The target was flavin reductase.

Target sequence: MTDEKPQITEAEARAFRDAMGAYASGVTVVTGHDGDEPIGFTCQSFSSVSLDPMLVSICVMKSSTTYPRIRETGRFAVNVLTDRQAETSTRFARRGTDKWAGTTWSASGAGNPLLDAALMSACCTIWQELDAGDHWIVLGEVRELITSGDAADPLLFYRGAYRRLAAIEAAA

Starting binder sequence: MRELPVDLDSEDFTDDEYDELFDALMERAREYLGPAELRALEEYQLGVMITGQLPAVTVRAFARDVLAIVEEAARR

Here is the predicted structure of the unmutated complex.
């Protein structure tokens, strides 16, 4: 067993973040409700994991003070954001500010907030929590999927900035 | 005088401490930086914030970068 783990330097952390930014993603807000109030945080680490059972994953910092409140409930929803929800994304990326003033949402059958206008919401129960260094990988079993009928485009994130879809230009 | 609201060498920050640090850094940046520099810094901040699952070492790196940029601008 190792006695000491080498500490990553600030330069190494900077380089890692810059390199990871080459991989474009969508943006989500993960939501829950502890019985007293709604809970949420922005998450770009969302992935599909399994079809049978239907599993998704998110990665959360072990030092998060938001995730333990969601863990205690055993459930959460993942809300995939549109390109009109950049302000929502930024608001839910703050850690301790009241994020919910001015946010419109409705409750799922399990009571999780579903953000209005989201492209898709996946209502999950926690399936497993995996130790992944300074993060947990949290697997959610999908209990309900809610998809928008709108033809909205997703909010994208690439190299530290929000992006919109652009079609690969056909021979014009 | 220029003291940050948190100790940058802390192993962890609470959610409120993260928010307070980012607000203090950007308030200081607005004091000294022109529009182009401020816009670039806001994009860097956004990258750090959106991946709010990044370890404290990344937040410290951001904070030190902001302070260095502001100190350079203040010397002009």
């Amino acid at each position: 067993m190792t006695d000491e783990k080498p500490q990553i330097t600030e330069a190494e952390a900077r380089a890692f973040r810059d390199a990871m930014g080459a991989y474009a993603s969508g943006v989500t807000v993960v939501t829950g409700h502890d019985g007293d109030e709604p809970i949420g945080f922005t998450c770009q680490s969302f992935s599909s994991v399994s079809l049978d059972p239907m599993l998704v994953s998110i990665c959360v910092m072990k030092s998060s003070t938001t995730y333990p409140r969601i863990r205690e409930t055993g459930r959460f929803a993942v809300n995939v954001l549109t390109d009109r929800q950049a302000e929502t994304s930024t608001r839910f990326a703050r850690r301790g500010t009241d994020k919910w003033a001015g946010t419109t949402w409705s409750a799922s059958g399990a009571g999780n907030p579903l953000l209005d206008a989201a492209l898709m919401s996946a209502c999950c129960t926690i399936w497993q929590e995996l130790d992944a260094g300074d993060h947990w990988i949290v697997l959610g079993e999908v209990r309900e999927l809610i998809t928008s009928g709108d033809a909205a485009d997703p909010l994208l994130f690439y190299r530290g900035a929000y992006r919109r879809l652009a079609a690969i230009e056909a021979a014009a | 005088m220029r003291e940050l609201p948190v100790d940058l060498d802390s192993e962890d920050f609470t959610d409120d401490e993260y928010d307070e640090l980012f607000d203090a850094l950007m308030e200081r940046a607005r004091e000294y930086l022109g529009p182009a520099e401020l816009r670039a810094l806001e994009e860097y901040q956004l990258g750090v914030m959106i991946t709010g699952q990044l370890p404290a070492v990344t937040v410290r790196a951001f904070a030190r970068d902001v302070l260095a940029i502001v100190e350079e601008a203040a010397r002009r």

All structures and binding outcomes here were computed predictions, with no experimental measurements behind them.

## Design 1: L46→F/M49→N

Introducing L46→F/M49→N into the starting binder, the initial baseline, lowered its predicted affinity. In binder helix 2, L46 had rested against target F157 and Y162, and M49 against target A93. The variant could not be placed reliably, so its contacts were unknown. Disturbed nonpolar packing was a plausible cause, but neither edit was isolated, and both were dropped.

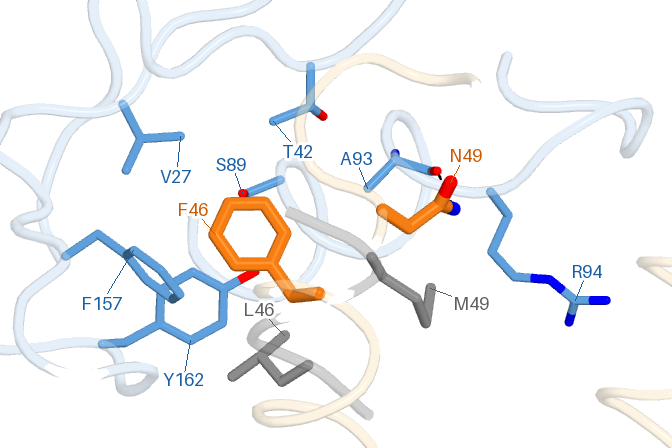
L46→F/M49→N near target A93, F157 and Y162, with old side chains in gray, new ones in orange and target residues in blue. Throughout, dashed lines are the polar contacts of just the one model drawn; only those that persist from model to model count as bonds in the text.

## Design 2: Q53→M

After Q53→M, the predicted affinity was about the same. Binder loop residue Q53 had only grazed target F41, M61, R95 and H135, whereas methionine lay against target F16. This nonpolar contact brought no evident advantage, and Q53 stayed.

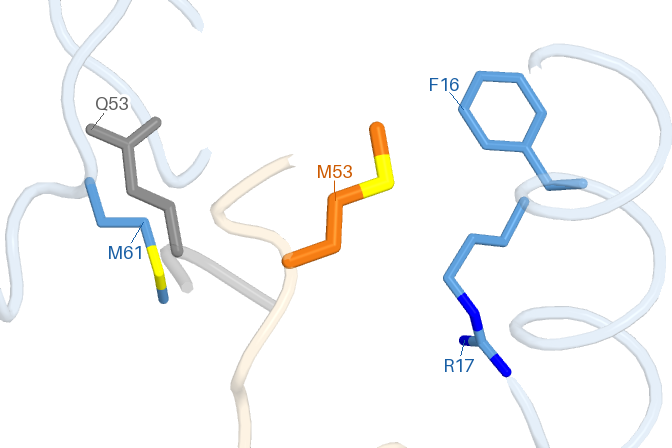
Q53→M with target F16, R17 and M61, the old binder overlaid on the new pose.

## Design 3: Q53→E

The next edit was Q53→E, which neither raised nor lowered the modelled affinity appreciably. Glutamate replaced the glancing contacts with packing against target M61 and S64 and a salt bridge to target R95. The cost of drawing a charge out of water may have offset that pairing. The baseline was unchanged.

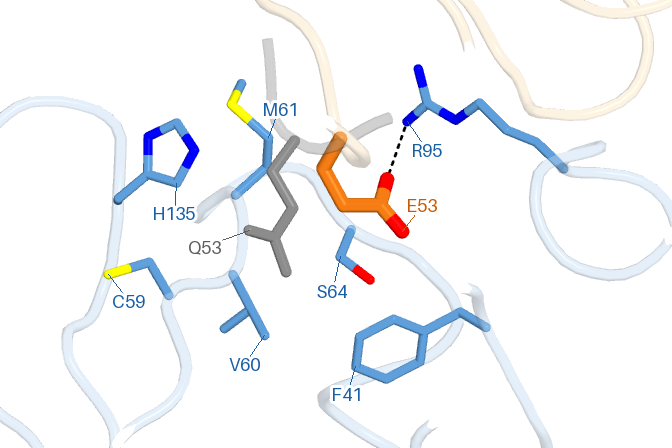
Q53→E among target M61, S64, R95 and H135.

## Design 4: P55→S

When P55→S was applied, predicted binding went up. Proline in the binder loop had brushed target M61 and D134, while serine held no persistent contact. However, neighbouring binder L54 now met target R95, suggesting that release of proline's backbone constraint let the loop settle differently. This design became the baseline.

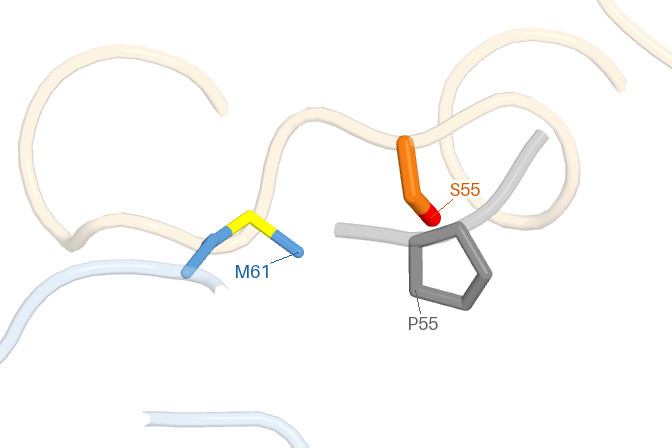
P55→S beside target M61, the old binder overlaid on the new pose.

## Design 5: A56→P/T58→L

The A56→P/T58→L variant was predicted to bind better than the baseline. Neither position in binder helix 3 had engaged the target steadily. Now P56 skimmed target S63, and L58 lay against target A13 and R17. Among other shifts, binder D19 gained a salt bridge to target R94, and binder G52 lost its backbone hydrogen bond to target H135.

Leucine suits alanine and the aliphatic stem of arginine, and proline often fits a helix start, so either edit could have helped. Both were carried forward.

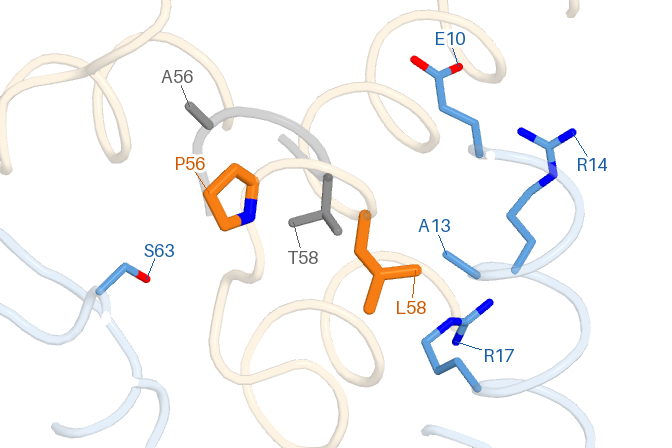
A56→P/T58→L with target A13, R17 and S63.

## Design 6: Y18→K/L54→F

Relative to the baseline, Y18→K/L54→F made the modelled interaction far weaker. Binder Y18, in helix 1, and L54 had both leaned on target R95. Lysine only just reached target S63, and phenylalanine met target M61 instead. Binder D16 replaced D15 as a salt-bridge partner of target R95, and binder D19 lost its hydrogen bonds to target T97.

Exchanging an aromatic ring for a positive charge near arginine may have unsettled this region, although the bulkier loop residue could also have contributed. Neither edit was kept.

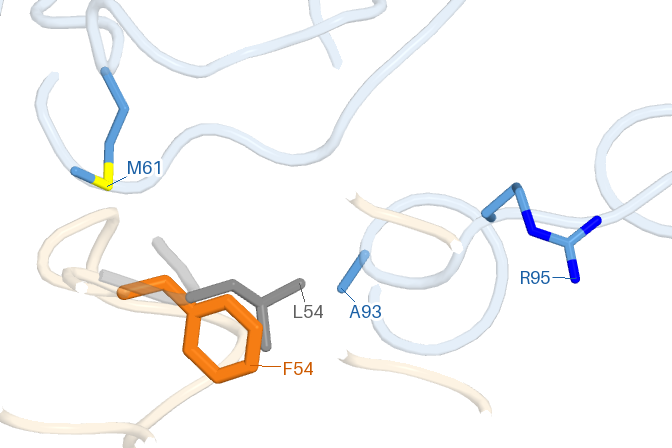
L54→F near target M61, A93 and R95.

## Design 7: D16→E/D19→L

Introducing D16→E/D19→L into binder helix 1 left predicted affinity roughly unchanged. Position 16 lost a faint contact with target G96. D19 had formed a salt bridge to target R94 and hydrogen bonds to target T97 and the backbone from R95 to T97, whereas leucine simply rested on T97. Binder Y44 gained a hydrogen bond to target R14, but the contacts did not readily explain why so much polar bonding could be lost. The baseline stood.

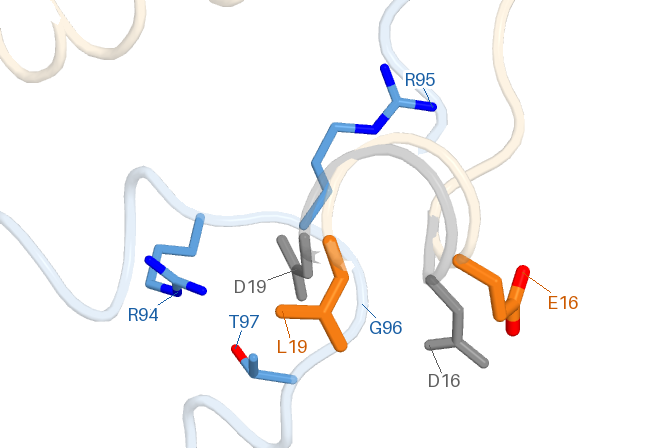
D16→E/D19→L beside target R94, R95, G96 and T97.

## Design 8: L54→G

After L54→G, the computed affinity was higher. Leucine's side-chain contact with target R95 gave way to hydrogen bonds from the binder backbone at G54 and Q53 to that arginine. Glycine's small size and flexibility probably allowed this approach, which apparently outweighed the lost salt bridges from binder D15 and D19 to target R95 and R94, respectively. The edit joined the baseline.

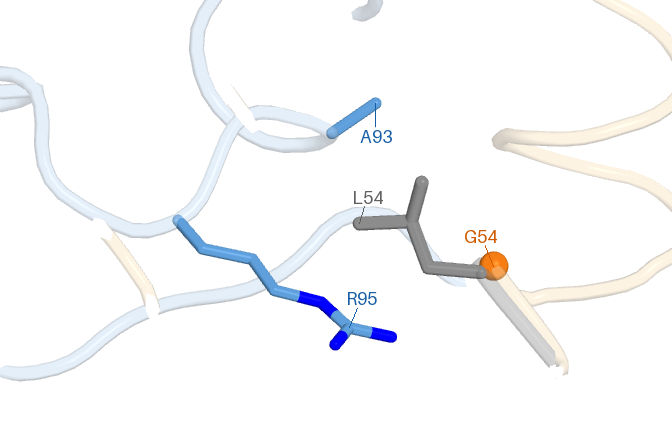
L54→G with target A93 and R95.

## Design 9: Y18→T/E43→L/V48→Y/A61→K

This design combined Y18→T/E43→L/V48→Y/A61→K, and its predicted affinity fell far below the baseline. Binder Y18 had contacted target R95, and in helix 2, E43 had met target G160 and A161, and V48 target R17. Binder A61, in helix 3, had sat against target E10.

No dependable bound arrangement emerged. Loss of the aromatic ring at 18 or crowding at 48 and 61 might have been responsible, but the effects could not be separated. All the edits were discarded.

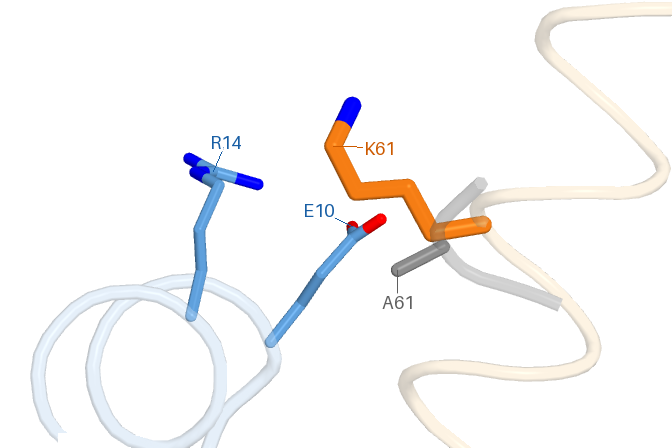
A61→K near target E10 and R14.

## Design 10: D16→E

When D16→E was applied alone, predicted binding stayed essentially flat. Either acid only skimmed target G96, consistent with a peripheral position, although binder D19 regained its salt bridge to target R94. D16 was retained.

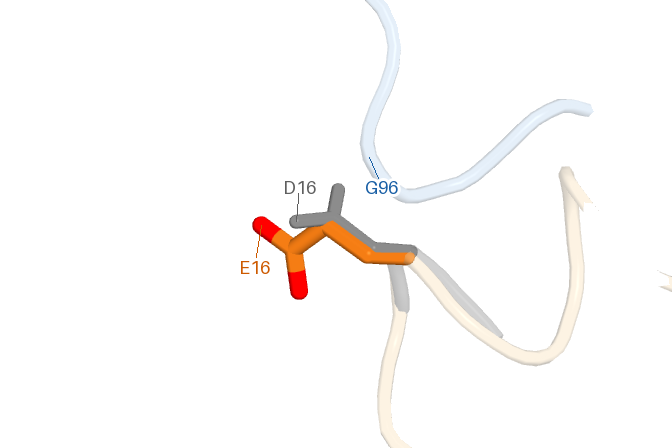
D16→E beside target G96.

## Design 11: D12→E/A40→E/L46→R/T51→S

The D12→E/A40→E/L46→R/T51→S variant looked like a better binder than the baseline in the predictions. Binder positions 12, in a loop, and 40, in helix 2, had no lasting target contact before or after. R46 gave up leucine's contact with target T90, kept those with F157 and Y162, and added packing and a hydrogen bond at the target G160 backbone. S51 preserved threonine's hydrogen bond to target Q44 but lost its packing against R17. Binder I50 and Q53 also gained contacts with target A93 and V60, respectively.

Arginine can lie along aromatic rings while donating a hydrogen bond, a plausible but unisolated source of the gain. All four edits entered the baseline.

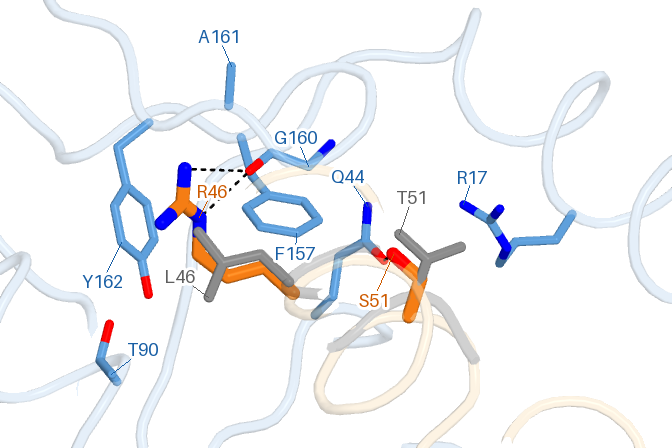
L46→R/T51→S with target R17, Q44, F157, G160 and Y162.

## Design 12: V48→A

Relative to the baseline, V48→A made the predicted interaction much weaker. Both side chains had only marginal contact with target R17, so direct contacts did not explain the drop. Binder D19 and R46 lost packing against target R95 and G160, respectively, while binder Y44 gained a hydrogen bond to target R14. Valine may have helped position binder helix 2, and it was retained.

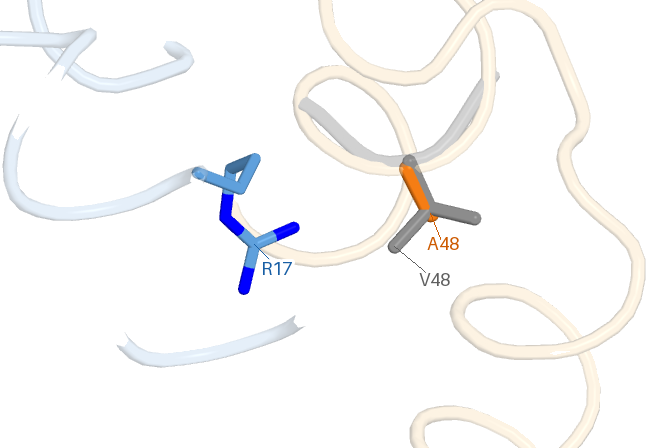
V48→A beside target R17.

## Design 13: D16→T

Introducing D16→T kept the expected affinity about level. Threonine lost aspartate's slight contact with target G96, again suggesting that this binder position contributed little. The edit was not adopted.

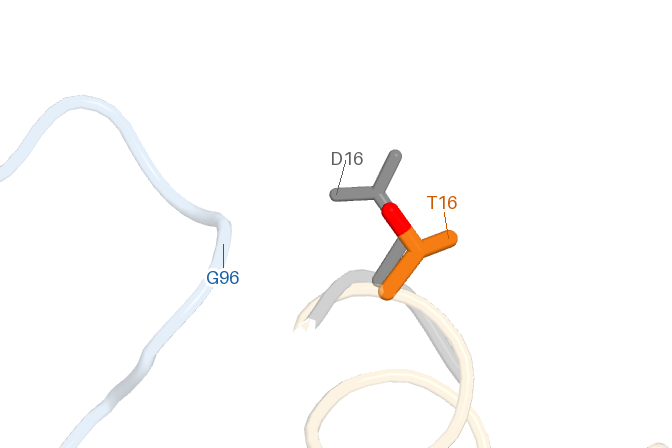
D16→T near target G96.

## Design 14: D15→P/Y18→M/Y44→R/L58→E

After D15→P/Y18→M/Y44→R/L58→E, the modelled affinity was far lower. Binder P15 still touched target T65 and R95 but lacked aspartate's hydrogen bond to T65, and M18 hardly reached the R95 that tyrosine had covered. Binder Y44 had rested on target R17, whereas R44 brought a like charge close to target R14. Binder E58 formed a salt bridge with target R17 but lost leucine's contact with A13.

Repulsion and lost contacts probably outweighed the new ion pair, though no single edit could be blamed. None was kept.

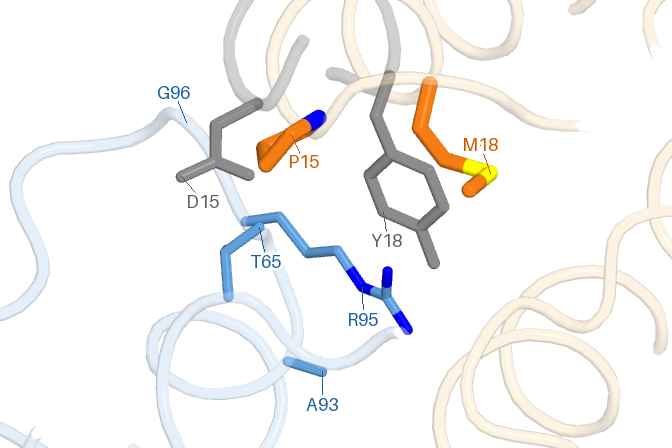
D15→P/Y18→M with target T65, A93, R95 and G96.

## Design 15: D23→Y

With D23→Y, the predicted affinity was lowered relative to the baseline. Aspartate in binder helix 1 had formed a salt bridge with target R94, while tyrosine found no stable partner. Losing that charge pair was the likely cause, and D23 stayed.

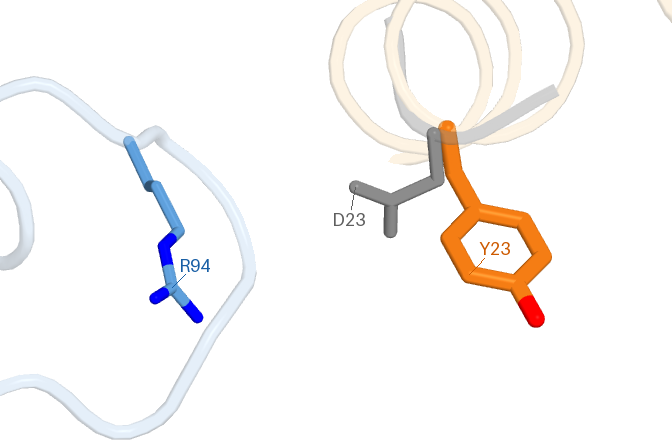
D23→Y beside target R94.

## The resulting binder

Design 11 was the best overall and was predicted to bind far better than the starting binder. It carried D12→E/A40→E/L46→R/T51→S/L54→G/P55→S/A56→P/T58→L.

Final binder sequence: MRELPVDLDSEEFTDDEYDELFDALMERAREYLGPAELRELEEYQRGVMISGQGSPVLVRAFARDVLAIVEEAARR

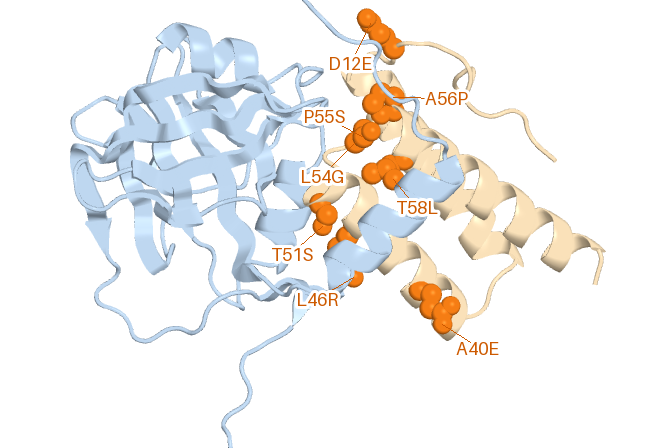
The whole final complex, with the target in pale blue, the binder in pale orange and side chains differing from the start as orange spheres.

## What the predictions favored

The predictions favored an acidic binder helix 1, with D15 at target T65, D19 along the target loop from R94 to T97, and D23 paired with R94, alongside aromatic Y18 against target R95. Binder position 16 was permissive, and leucine at 19 was tolerated together with D16→E.

In helix 2, the preferred binder placed R46 and nonpolar I50 against target F157 and Y162, M49 against target A93, aromatic Y44 against target R17, and a small hydroxyl at 51 toward target Q44. In the following loop, glycine at 54 and serine at 55 were favored over leucine and proline. Binder helix 3 offered nonpolar V57, L58 and A61 to the target helix bearing E10, A13 and R17, while binder R60 and R64 paired with target E10, and D65 with target R14. Binder I50, V57 and these charged helix 3 residues were never varied, so their roles rested on modelled contacts alone.

The clearest changes to avoid were shrinking binder V48 to alanine and replacing the acid at 23 with tyrosine. Combined edits also argued, less conclusively, against removing binder Y18, making position 49 polar, or placing a positive charge near target R14.